Side-chain replacements in an antibody Fv directed at PriB

The target was the replication restart protein PriB of Neisseria meningitidis serogroup C: MGFNNLVSLAALIEKVFPIRYTPAGISVLDIILKHESWQKENGQQCFVQLEIPARILGRQAEEWQYRQGVYVHVEGFLAQKSRRSLMPMLRIQNIKEYKG

The starting Fv was: VH: EVQLVESGGGLVQPGGSLRLSCAASGFTFSPFEMNWVRQAPGKGLEWVGEIKKKSKSYTTHYAESVKGRFTISRDDSKNSLYLQMNSLKTEDTAVYYCARLDHVVPDESDKDGKGIPWGQGTTVTVSS VL: DIVMTQTPLSLSVTPGQPASISCKSSQSRYAFMLDAYLNWVLQKPGQSPQRLIYEAKNRDSGVPDRFSGSGSGTDFTLKISRVEAEDVGVYYCMQTAILPTFGQGTKLEIK

Co-folded model of the target and the binder:
Amino acid sequence: MGFNNLVSLAALIEKVFPIRYTPAGISVLDIILKHESWQKENGQQCFVQLEIPARILGRQAEEWQYRQGVYVHVEGFLAQKSRRSLMPMLRIQNIKEYKG
Amino acid sequence: EVQLVESGGGLVQPGGSLRLSCAASGFTFSPFEMNWVRQAPGKGLEWVGEIKKKSKSYTTHYAESVKGRFTISRDDSKNSLYLQMNSLKTEDTAVYYCARLDHVVPDESDKDGKGIPWGQGTTVTVSS
Amino acid sequence: DIVMTQTPLSLSVTPGQPASISCKSSQSRYAFMLDAYLNWVLQKPGQSPQRLIYEAKNRDSGVPDRFSGSGSGTDFTLKISRVEAEDVGVYYCMQTAILPTFGQGTKLEIK
Repeated sequence: MGFNNLVSLAALIEKVFPIRYTPAGISVLDIILKHESWQKENGQQCFVQLEIPARILGRQAEEWQYRQGVYVHVEGFLAQKSRRSLMPMLRIQNIKEYKG
Repeated sequence: EVQLVESGGGLVQPGGSLRLSCAASGFTFSPFEMNWVRQAPGKGLEWVGEIKKKSKSYTTHYAESVKGRFTISRDDSKNSLYLQMNSLKTEDTAVYYCARLDHVVPDESDKDGKGIPWGQGTTVTVSS
Repeated sequence: DIVMTQTPLSLSVTPGQPASISCKSSQSRYAFMLDAYLNWVLQKPGQSPQRLIYEAKNRDSGVPDRFSGSGSGTDFTLKISRVEAEDVGVYYCMQTAILPTFGQGTKLEIK
């Protein structure tokens, strides 16, 4: 199926978990992103807060594993954290430091 | 065939030293963090320490019970992991395993899920 | 440090019957990620430990489908749908989210 699944988010890297590896040696980094912002919903301002698990694979996982506390802009797609969880996980495709 | 083989165990007196080795075959060692785990007679499994890969400067971490006495090192060119044990105590008596504890498969499309088997272990006995 | 607590510590099962082992962690902050670091390990008599389950629910290669892992947050369960004689041994849960720690182990025996 060719449906879009695209997320763009500015967030704090609130927590970085220990890096792990696939059998082939691909690096896997799990993090918690914390997002806060004011959004307009049905014509009204609302303050939104979000903590969401995210996963980075490969070279970017190696680059970001010590960057807890950094504000970032991420792009990626959402998937379930696991088959038995309704909790989403952001599968990060691109991550860079947020320079506001 | 993927294998981890520990060696170097034996009988030592309290205060003595011993060096354990772990040889990997069937896979390349260098991309992975490696661990030592031990099991005292009749007891459960206890993590001893880890060593990170070259890109992490081979940083090590240790369980509090062995910190300052044990040193983990590796030689990636020989696919080998080492545990130098100094100032040994009777409570260090155990079977010592080398292990890779960090394996995951992050994508359902990669269902191979191959684990790296634990080695056979090597027995260290610390007694007068 | 995360303490992993297993129950029961010993389990005696008639062949062909189900078995269930519980593992609870002491960690509560970020517990919703703990399953990503939760493993089940079996040590058969006279043998080295072998991993059965990673990420709480995923069977390693070669592990029979009668083994299933479940749970989230701080509560995890390993189930064996039909215990066989080869399943005897000590089962450990282990977490690697912080410095690795093991549960106390659950000895499974055949009646």

The site centred on target Arg20 and Tyr21. Heavy-chain loops surrounded Tyr21 and reached target Glu62 and Arg83, while light-chain CDR1 covered target Phe17, Ile32 and Pro53. Residues are numbered sequentially along each chain, not by an antibody scheme.

All structures and outcomes were computed predictions, not measurements. Each variant was made from the baseline, the best design so far, and only improvements were carried forward.

Heavy-chain His103→Asp + light-chain Lys57→Asp left the Fv about as potent a binder as the baseline in the prediction. Asp103 kept the histidine's packing against target Thr22 and Pro23 and added Tyr21. Lys57 had rested against target Arg84, whereas Asp57 formed salt bridges with Arg83 and Arg84, a better charge match that brought no net gain.

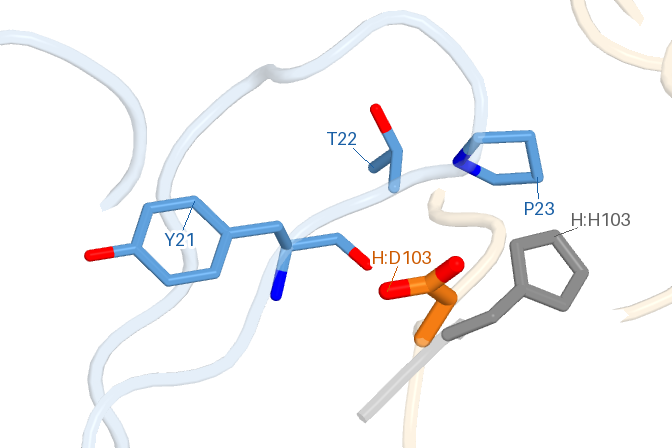
Heavy-chain His103→Asp is shown with the old side chain gray, the new one orange, and target Tyr21, Thr22 and Pro23 blue. In every panel, a dashed line is a polar contact in that particular model; the text goes by what most predictions agree on, which may be fewer bonds.

With heavy-chain Pro31→Asn + Lys56→Asn + Asp102→Gln + Lys114→Tyr in place, predicted binding was weaker than for the baseline. Position 56 lost its salt bridge to target Glu62, and position 102 lost its packing and its backbone hydrogen bond with target Tyr21. Either loss could have contributed, while positions 31 and 114 stayed peripheral.

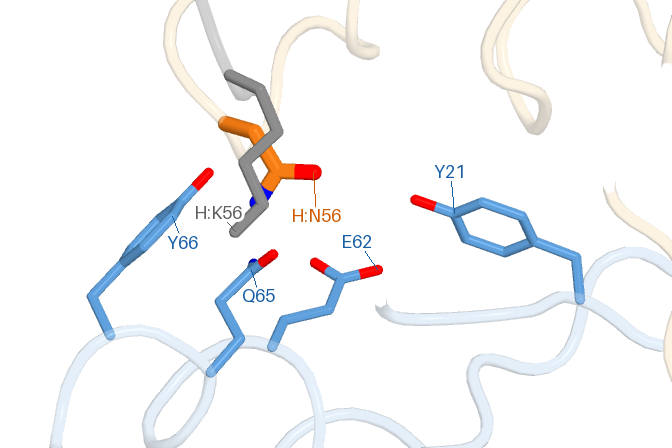
Heavy-chain Lys56→Asn is shown with target Tyr21, Glu62, Gln65 and Tyr66.

Where heavy-chain Lys56→Asn + Asp102→Gln + Lys114→Tyr + light-chain Lys57→Asp were made, computed affinity was preserved. The Fv shifted, and positions 56 and 102 again lost their bonds to target Glu62 and Tyr21. New salt bridges from Asp57 to target Arg83 and Arg84 may have compensated.

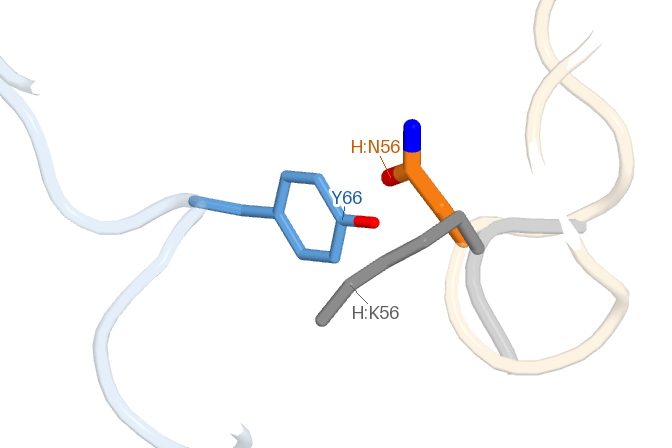
Heavy-chain Lys56→Asn is shown near target Tyr66, with the old binder overlaid on the new pose.

The heavy-chain Asp107→Phe variant was predicted to bind no differently from the baseline. The aspartate had made no lasting contact, whereas the ring lay against target Tyr21 and Gly25. The Fv also moved, so the added packing may have been offset elsewhere.

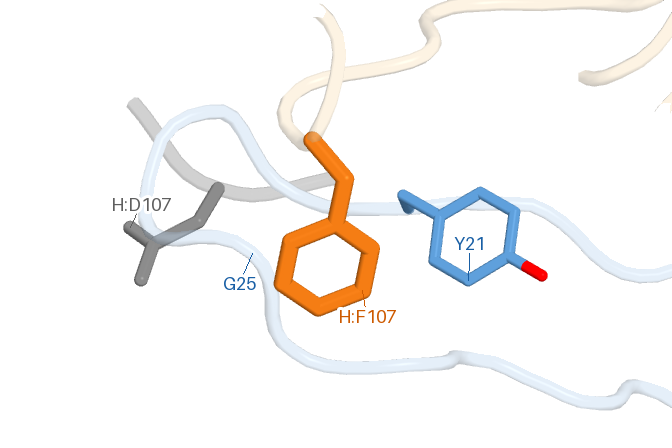
Heavy-chain Asp107→Phe is shown near target Tyr21 and Gly25, with the old binder overlaid on the new pose.

The heavy-chain Arg100→Met variant was set against the baseline, and its modelled binding was inferior. The arginine had only grazed target Tyr21, Thr22 and Pro23, and methionine made no stable contact. Light-chain Phe32 lost its backbone hydrogen bond to target Lys81, suggesting an indirect, structural role for the arginine.

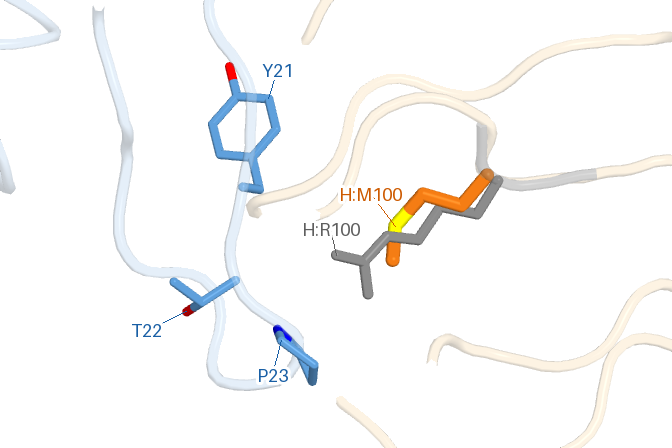
Heavy-chain Arg100→Met is shown with target Tyr21, Thr22 and Pro23.

Heavy-chain Glu33→Met left predicted potency about equal to the baseline's. The glutamate's hydrogen bond and packing with target Tyr21 disappeared, but in an altered pose heavy-chain Val104 gained contact with that ring, perhaps making up the difference.

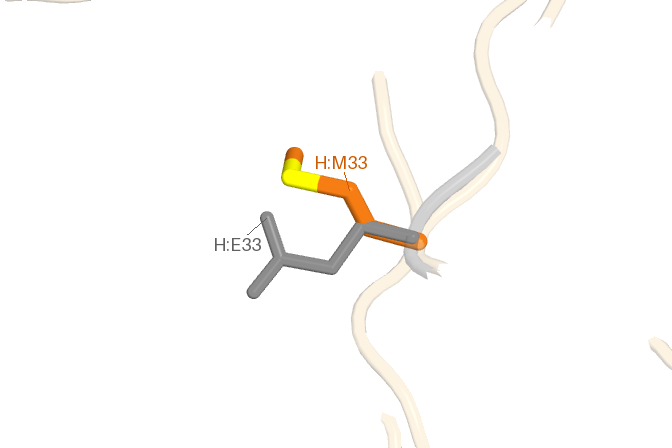
Heavy-chain Glu33→Met is shown with the old binder overlaid on the new pose.

With heavy-chain Glu108→Asp in place, computed binding was probably weaker than for the baseline. Aspartate, one methylene shorter, apparently could not sustain the salt bridge and packing with target Arg83. The pose changed too, and light-chain bonds to target Glu14 and Lys81 were lost.

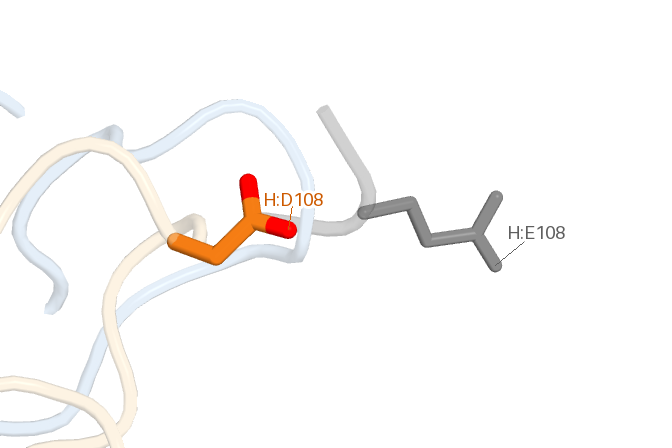
Heavy-chain Glu108→Asp is shown with the old binder overlaid on the new pose.

Where heavy-chain Lys56→Asn + Asp102→Gln + His103→Asp + Lys114→Tyr were made, predicted affinity climbed sharply, and this variant became the baseline. Asn56 exchanged the salt bridge to target Glu62 for hydrogen bonds to Tyr21 and Gln65, while heavy-chain Ser55 bonded to Glu62. Gln102 retained the backbone bond with target Tyr21. Asp103 withdrew from target Thr22 and Pro23, and Tyr114 settled against Pro23, a favorable pairing of aromatic ring and proline. Each replacement had appeared earlier without a gain, so they probably cooperated, although none was tested alone.

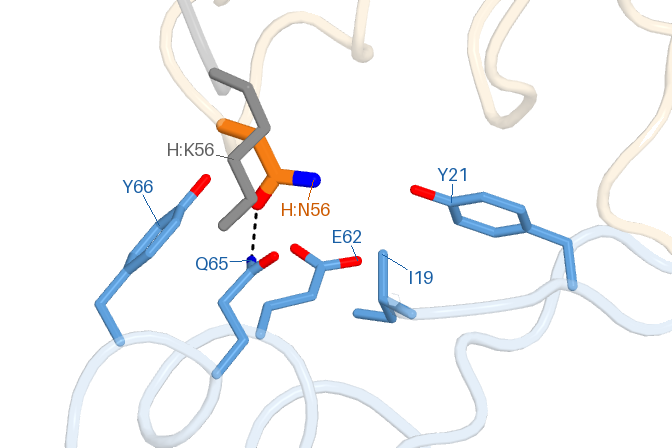
Heavy-chain Lys56→Asn is shown with target Ile19, Tyr21, Glu62, Gln65 and Tyr66.

The heavy-chain Pro31→Asn + light-chain Lys57→Asp variant was a stronger predicted binder than the baseline, and both replacements were kept. Position 31 loosened its contact with target Gly25. Lys57 had no stable partner in this baseline, whereas Asp57 formed a salt bridge with target Arg84, a plausible but unisolated source of the gain.

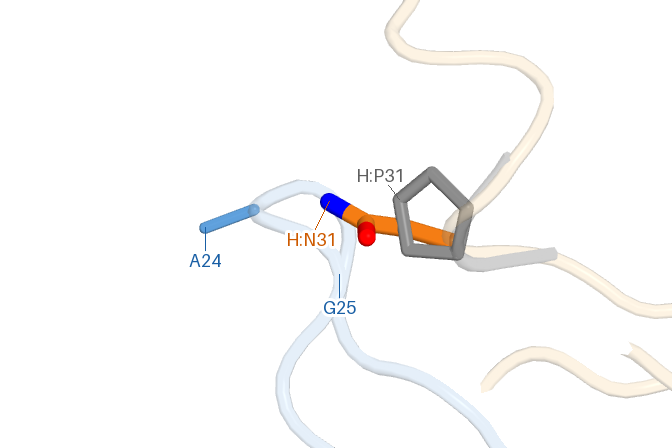
Heavy-chain Pro31→Asn is shown with target Ala24 and Gly25.

Heavy-chain Asp107→Phe was set against this new baseline, and its computed binding was indistinguishable. The previously unengaged position now touched target Leu57, but heavy-chain Glu108 lost its salt bridge to target Arg83, possibly cancelling any benefit.

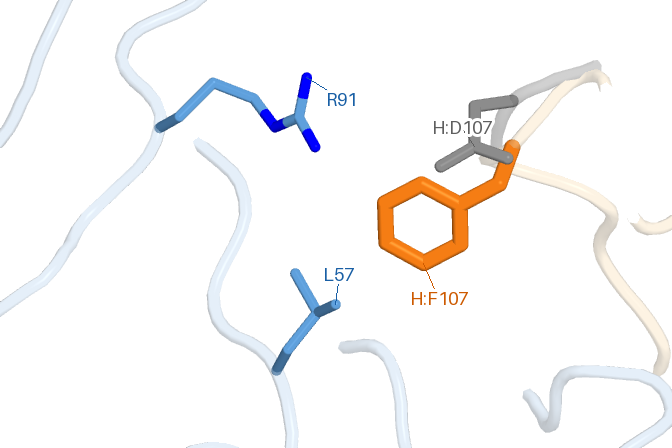
Heavy-chain Asp107→Phe is shown with target Leu57 and Arg91.

Heavy-chain Phe32→Ile + Glu33→Phe + Val104→Asp + light-chain Tyr30→Glu was predicted to render the Fv far less potent than the baseline. The three original heavy-chain residues had all engaged target Tyr21, and Tyr30 had bonded to target Glu14. No reliable pose emerged, so burial of charge at 104 and repulsion at 30 remained conjectures.

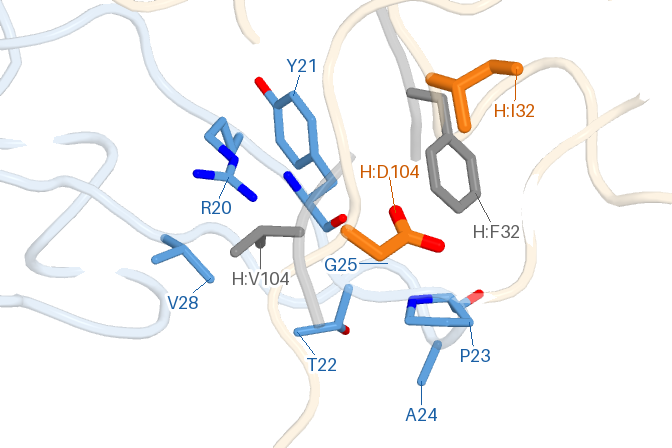
Heavy-chain Val104→Asp and Phe32→Ile are shown with target Arg20 through Gly25 and Val28.

With heavy-chain Asp103→Glu + Gly113→Ile in place, modelled binding was about the same as for the baseline. Position 103 remained marginal, and Ile113 reached target Pro23, which glycine had not. Losses elsewhere, including the salt bridge from heavy-chain Glu108 to target Arg83, may have balanced this.

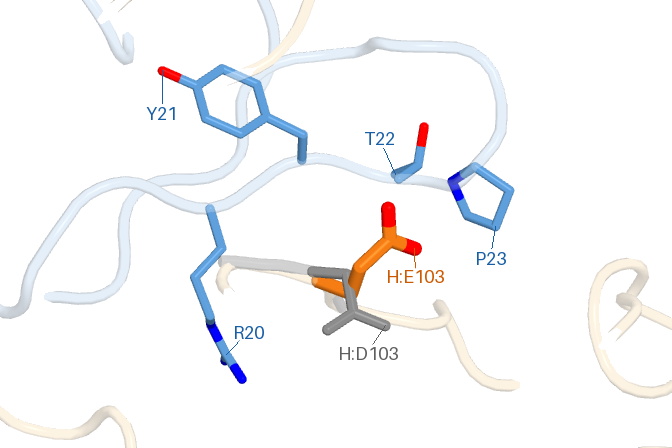
Heavy-chain Asp103→Glu is shown with target Arg20 through Pro23.

Where heavy-chain Asn31→Ile + Glu33→Met + Lys52→Gln + Asp110→Glu were made, predicted affinity probably slipped. Met33 lost the hydrogen bond to target Tyr21, but Gln52 supplied one. Ile31 closed on target Gly25, and position 110 stayed peripheral. These exchanges did not clearly explain the result, though other binder residues lost packing against target Arg20, Tyr21 and Arg84.

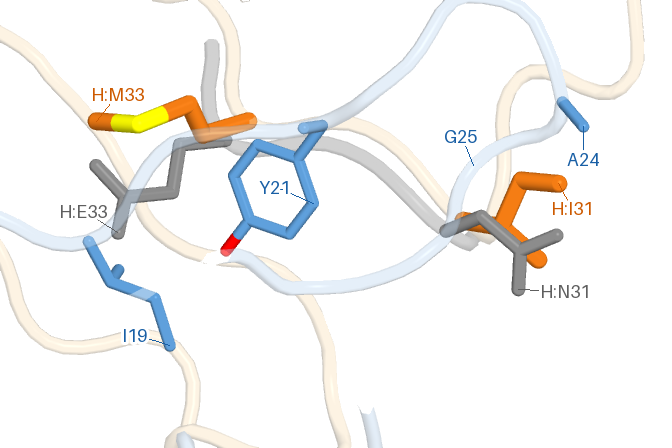
Heavy-chain Asn31→Ile and Glu33→Met are shown with target Ile19, Tyr21, Ala24 and Gly25.

The heavy-chain Gln102→Asn + Asp103→Glu + Val104→Tyr + light-chain Tyr30→Leu variant was a weaker predicted binder than the baseline. Both backbone bonds to target Tyr21 survived, but the shorter Asn102 no longer lay against target Arg20. Tyr104 traded valine's packing with target Tyr21 and Thr22 for contact and a hydrogen bond with Arg55, while Glu103 remained marginal. Leu30 lacked the hydroxyl to bond with target Glu14. Any of these losses might have mattered.

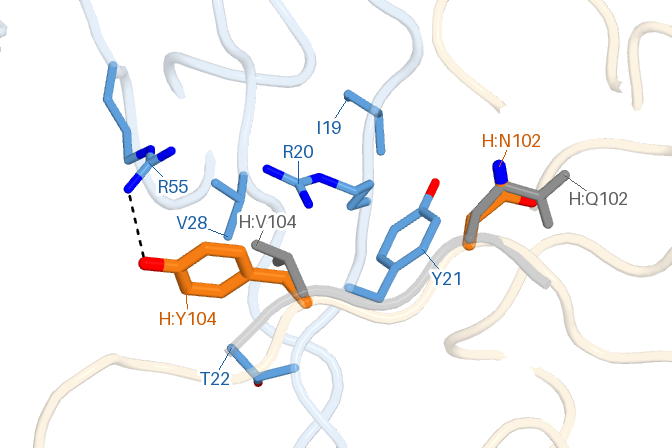
Heavy-chain Val104→Tyr and Gln102→Asn are shown with target Ile19 through Thr22, Val28 and Arg55.

The light-chain Ile98→Gly variant was compared with the baseline, and its computed binding was superior, so it was carried forward. Both residues merely brushed target Pro18, and the contacts did not explain the gain. Glycine may have let the loop relax.

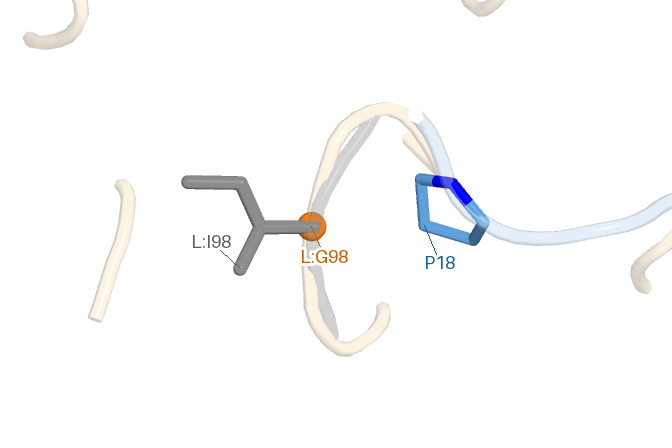
Light-chain Ile98→Gly is shown with target Pro18.

Heavy-chain Lys52→Trp left expected potency level with the baseline's. The indole rested against target Tyr66, which lysine had scarcely reached, but heavy-chain Val104 lost contact with target Thr22, perhaps an even exchange.

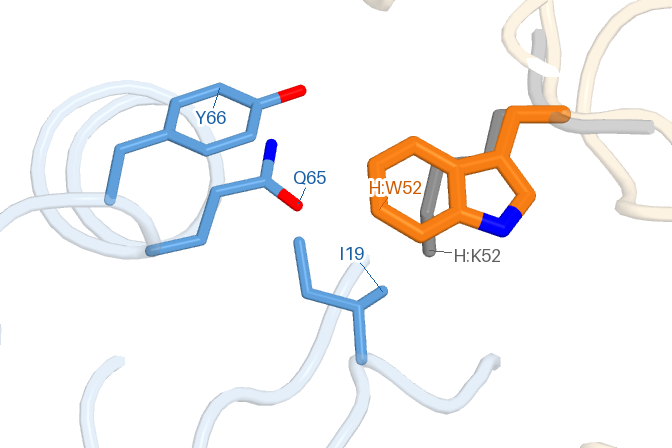
Heavy-chain Lys52→Trp is shown with target Ile19, Gln65 and Tyr66.

With heavy-chain Asn31→Leu + Val104→Ile + light-chain Tyr30→Asp + Ala97→Tyr in place, predicted binding was far weaker than for the baseline. Ile104 kept valine's contacts, while Leu31 and Tyr97 added packing against target Gly25 and Lys15, respectively. Light-chain Asp30, however, lost the tyrosine's hydrogen bond and placed a carboxylate near target Glu14 and Glu51. Repulsion was the likeliest cause, though it was not tested separately.

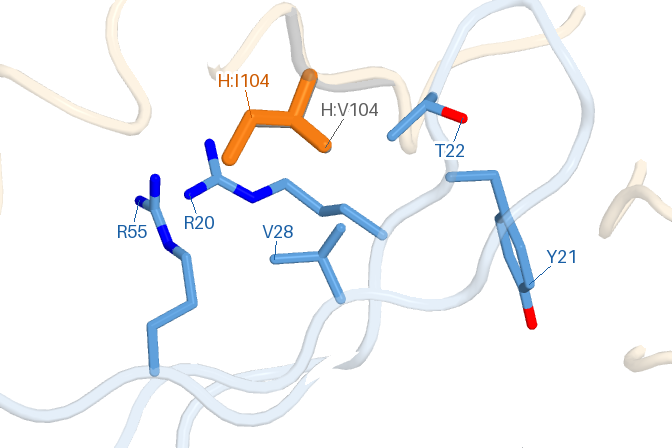
Heavy-chain Val104→Ile is shown with target Arg20, Tyr21, Thr22, Val28 and Arg55.

The best design combined heavy-chain Pro31→Asn + Lys56→Asn + Asp102→Gln + His103→Asp + Lys114→Tyr with light-chain Lys57→Asp + Ile98→Gly. It was predicted to bind far better than the starting Fv, through a confidently modelled interface. Its sequence was: VH: EVQLVESGGGLVQPGGSLRLSCAASGFTFSNFEMNWVRQAPGKGLEWVGEIKKKSNSYTTHYAESVKGRFTISRDDSKNSLYLQMNSLKTEDTAVYYCARLQDVVPDESDKDGYGIPWGQGTTVTVSS VL: DIVMTQTPLSLSVTPGQPASISCKSSQSRYAFMLDAYLNWVLQKPGQSPQRLIYEADNRDSGVPDRFSGSGSGTDFTLKISRVEAEDVGVYYCMQTAGLPTFGQGTKLEIK

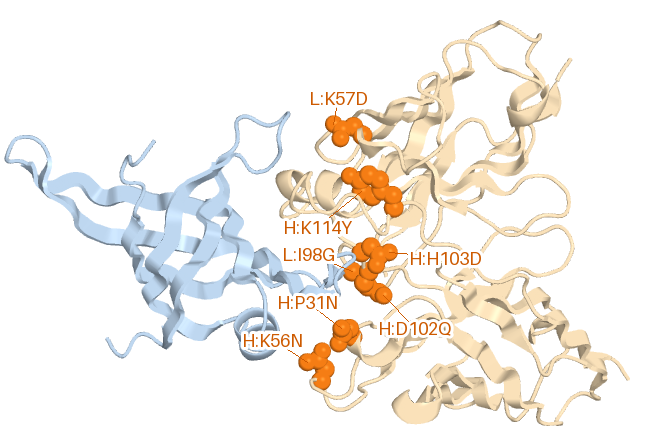
The final complex is shown with the target pale blue, the binder pale orange and the replaced side chains as orange spheres.

The predictions favored a binder that held target Tyr21 through backbone hydrogen bonds from heavy-chain positions 102 and 104, with glutamine at 102 in the company of Asp103 and Tyr114, and a compact hydrophobic residue at 104. Around these, the heavy chain offered an aromatic ring at 32, lysine at 53, small polar groups at 55 and 56 for target Glu62 and Gln65, and a glutamate at 108 long enough to reach target Arg83. In the light chain, they favored tyrosine at 30, hydrophobic residues at 32 and 33 over target Ile32 and Pro53, and acids at 35 and possibly 57, toward target Lys81 and Arg84. They argued against removing heavy-chain Arg100 and, from combined replacements only, against an acid at light-chain 30 or a charged or bulky aromatic residue at heavy-chain 104. Extra aromatic contacts from heavy-chain 52 or 107 brought no predicted benefit.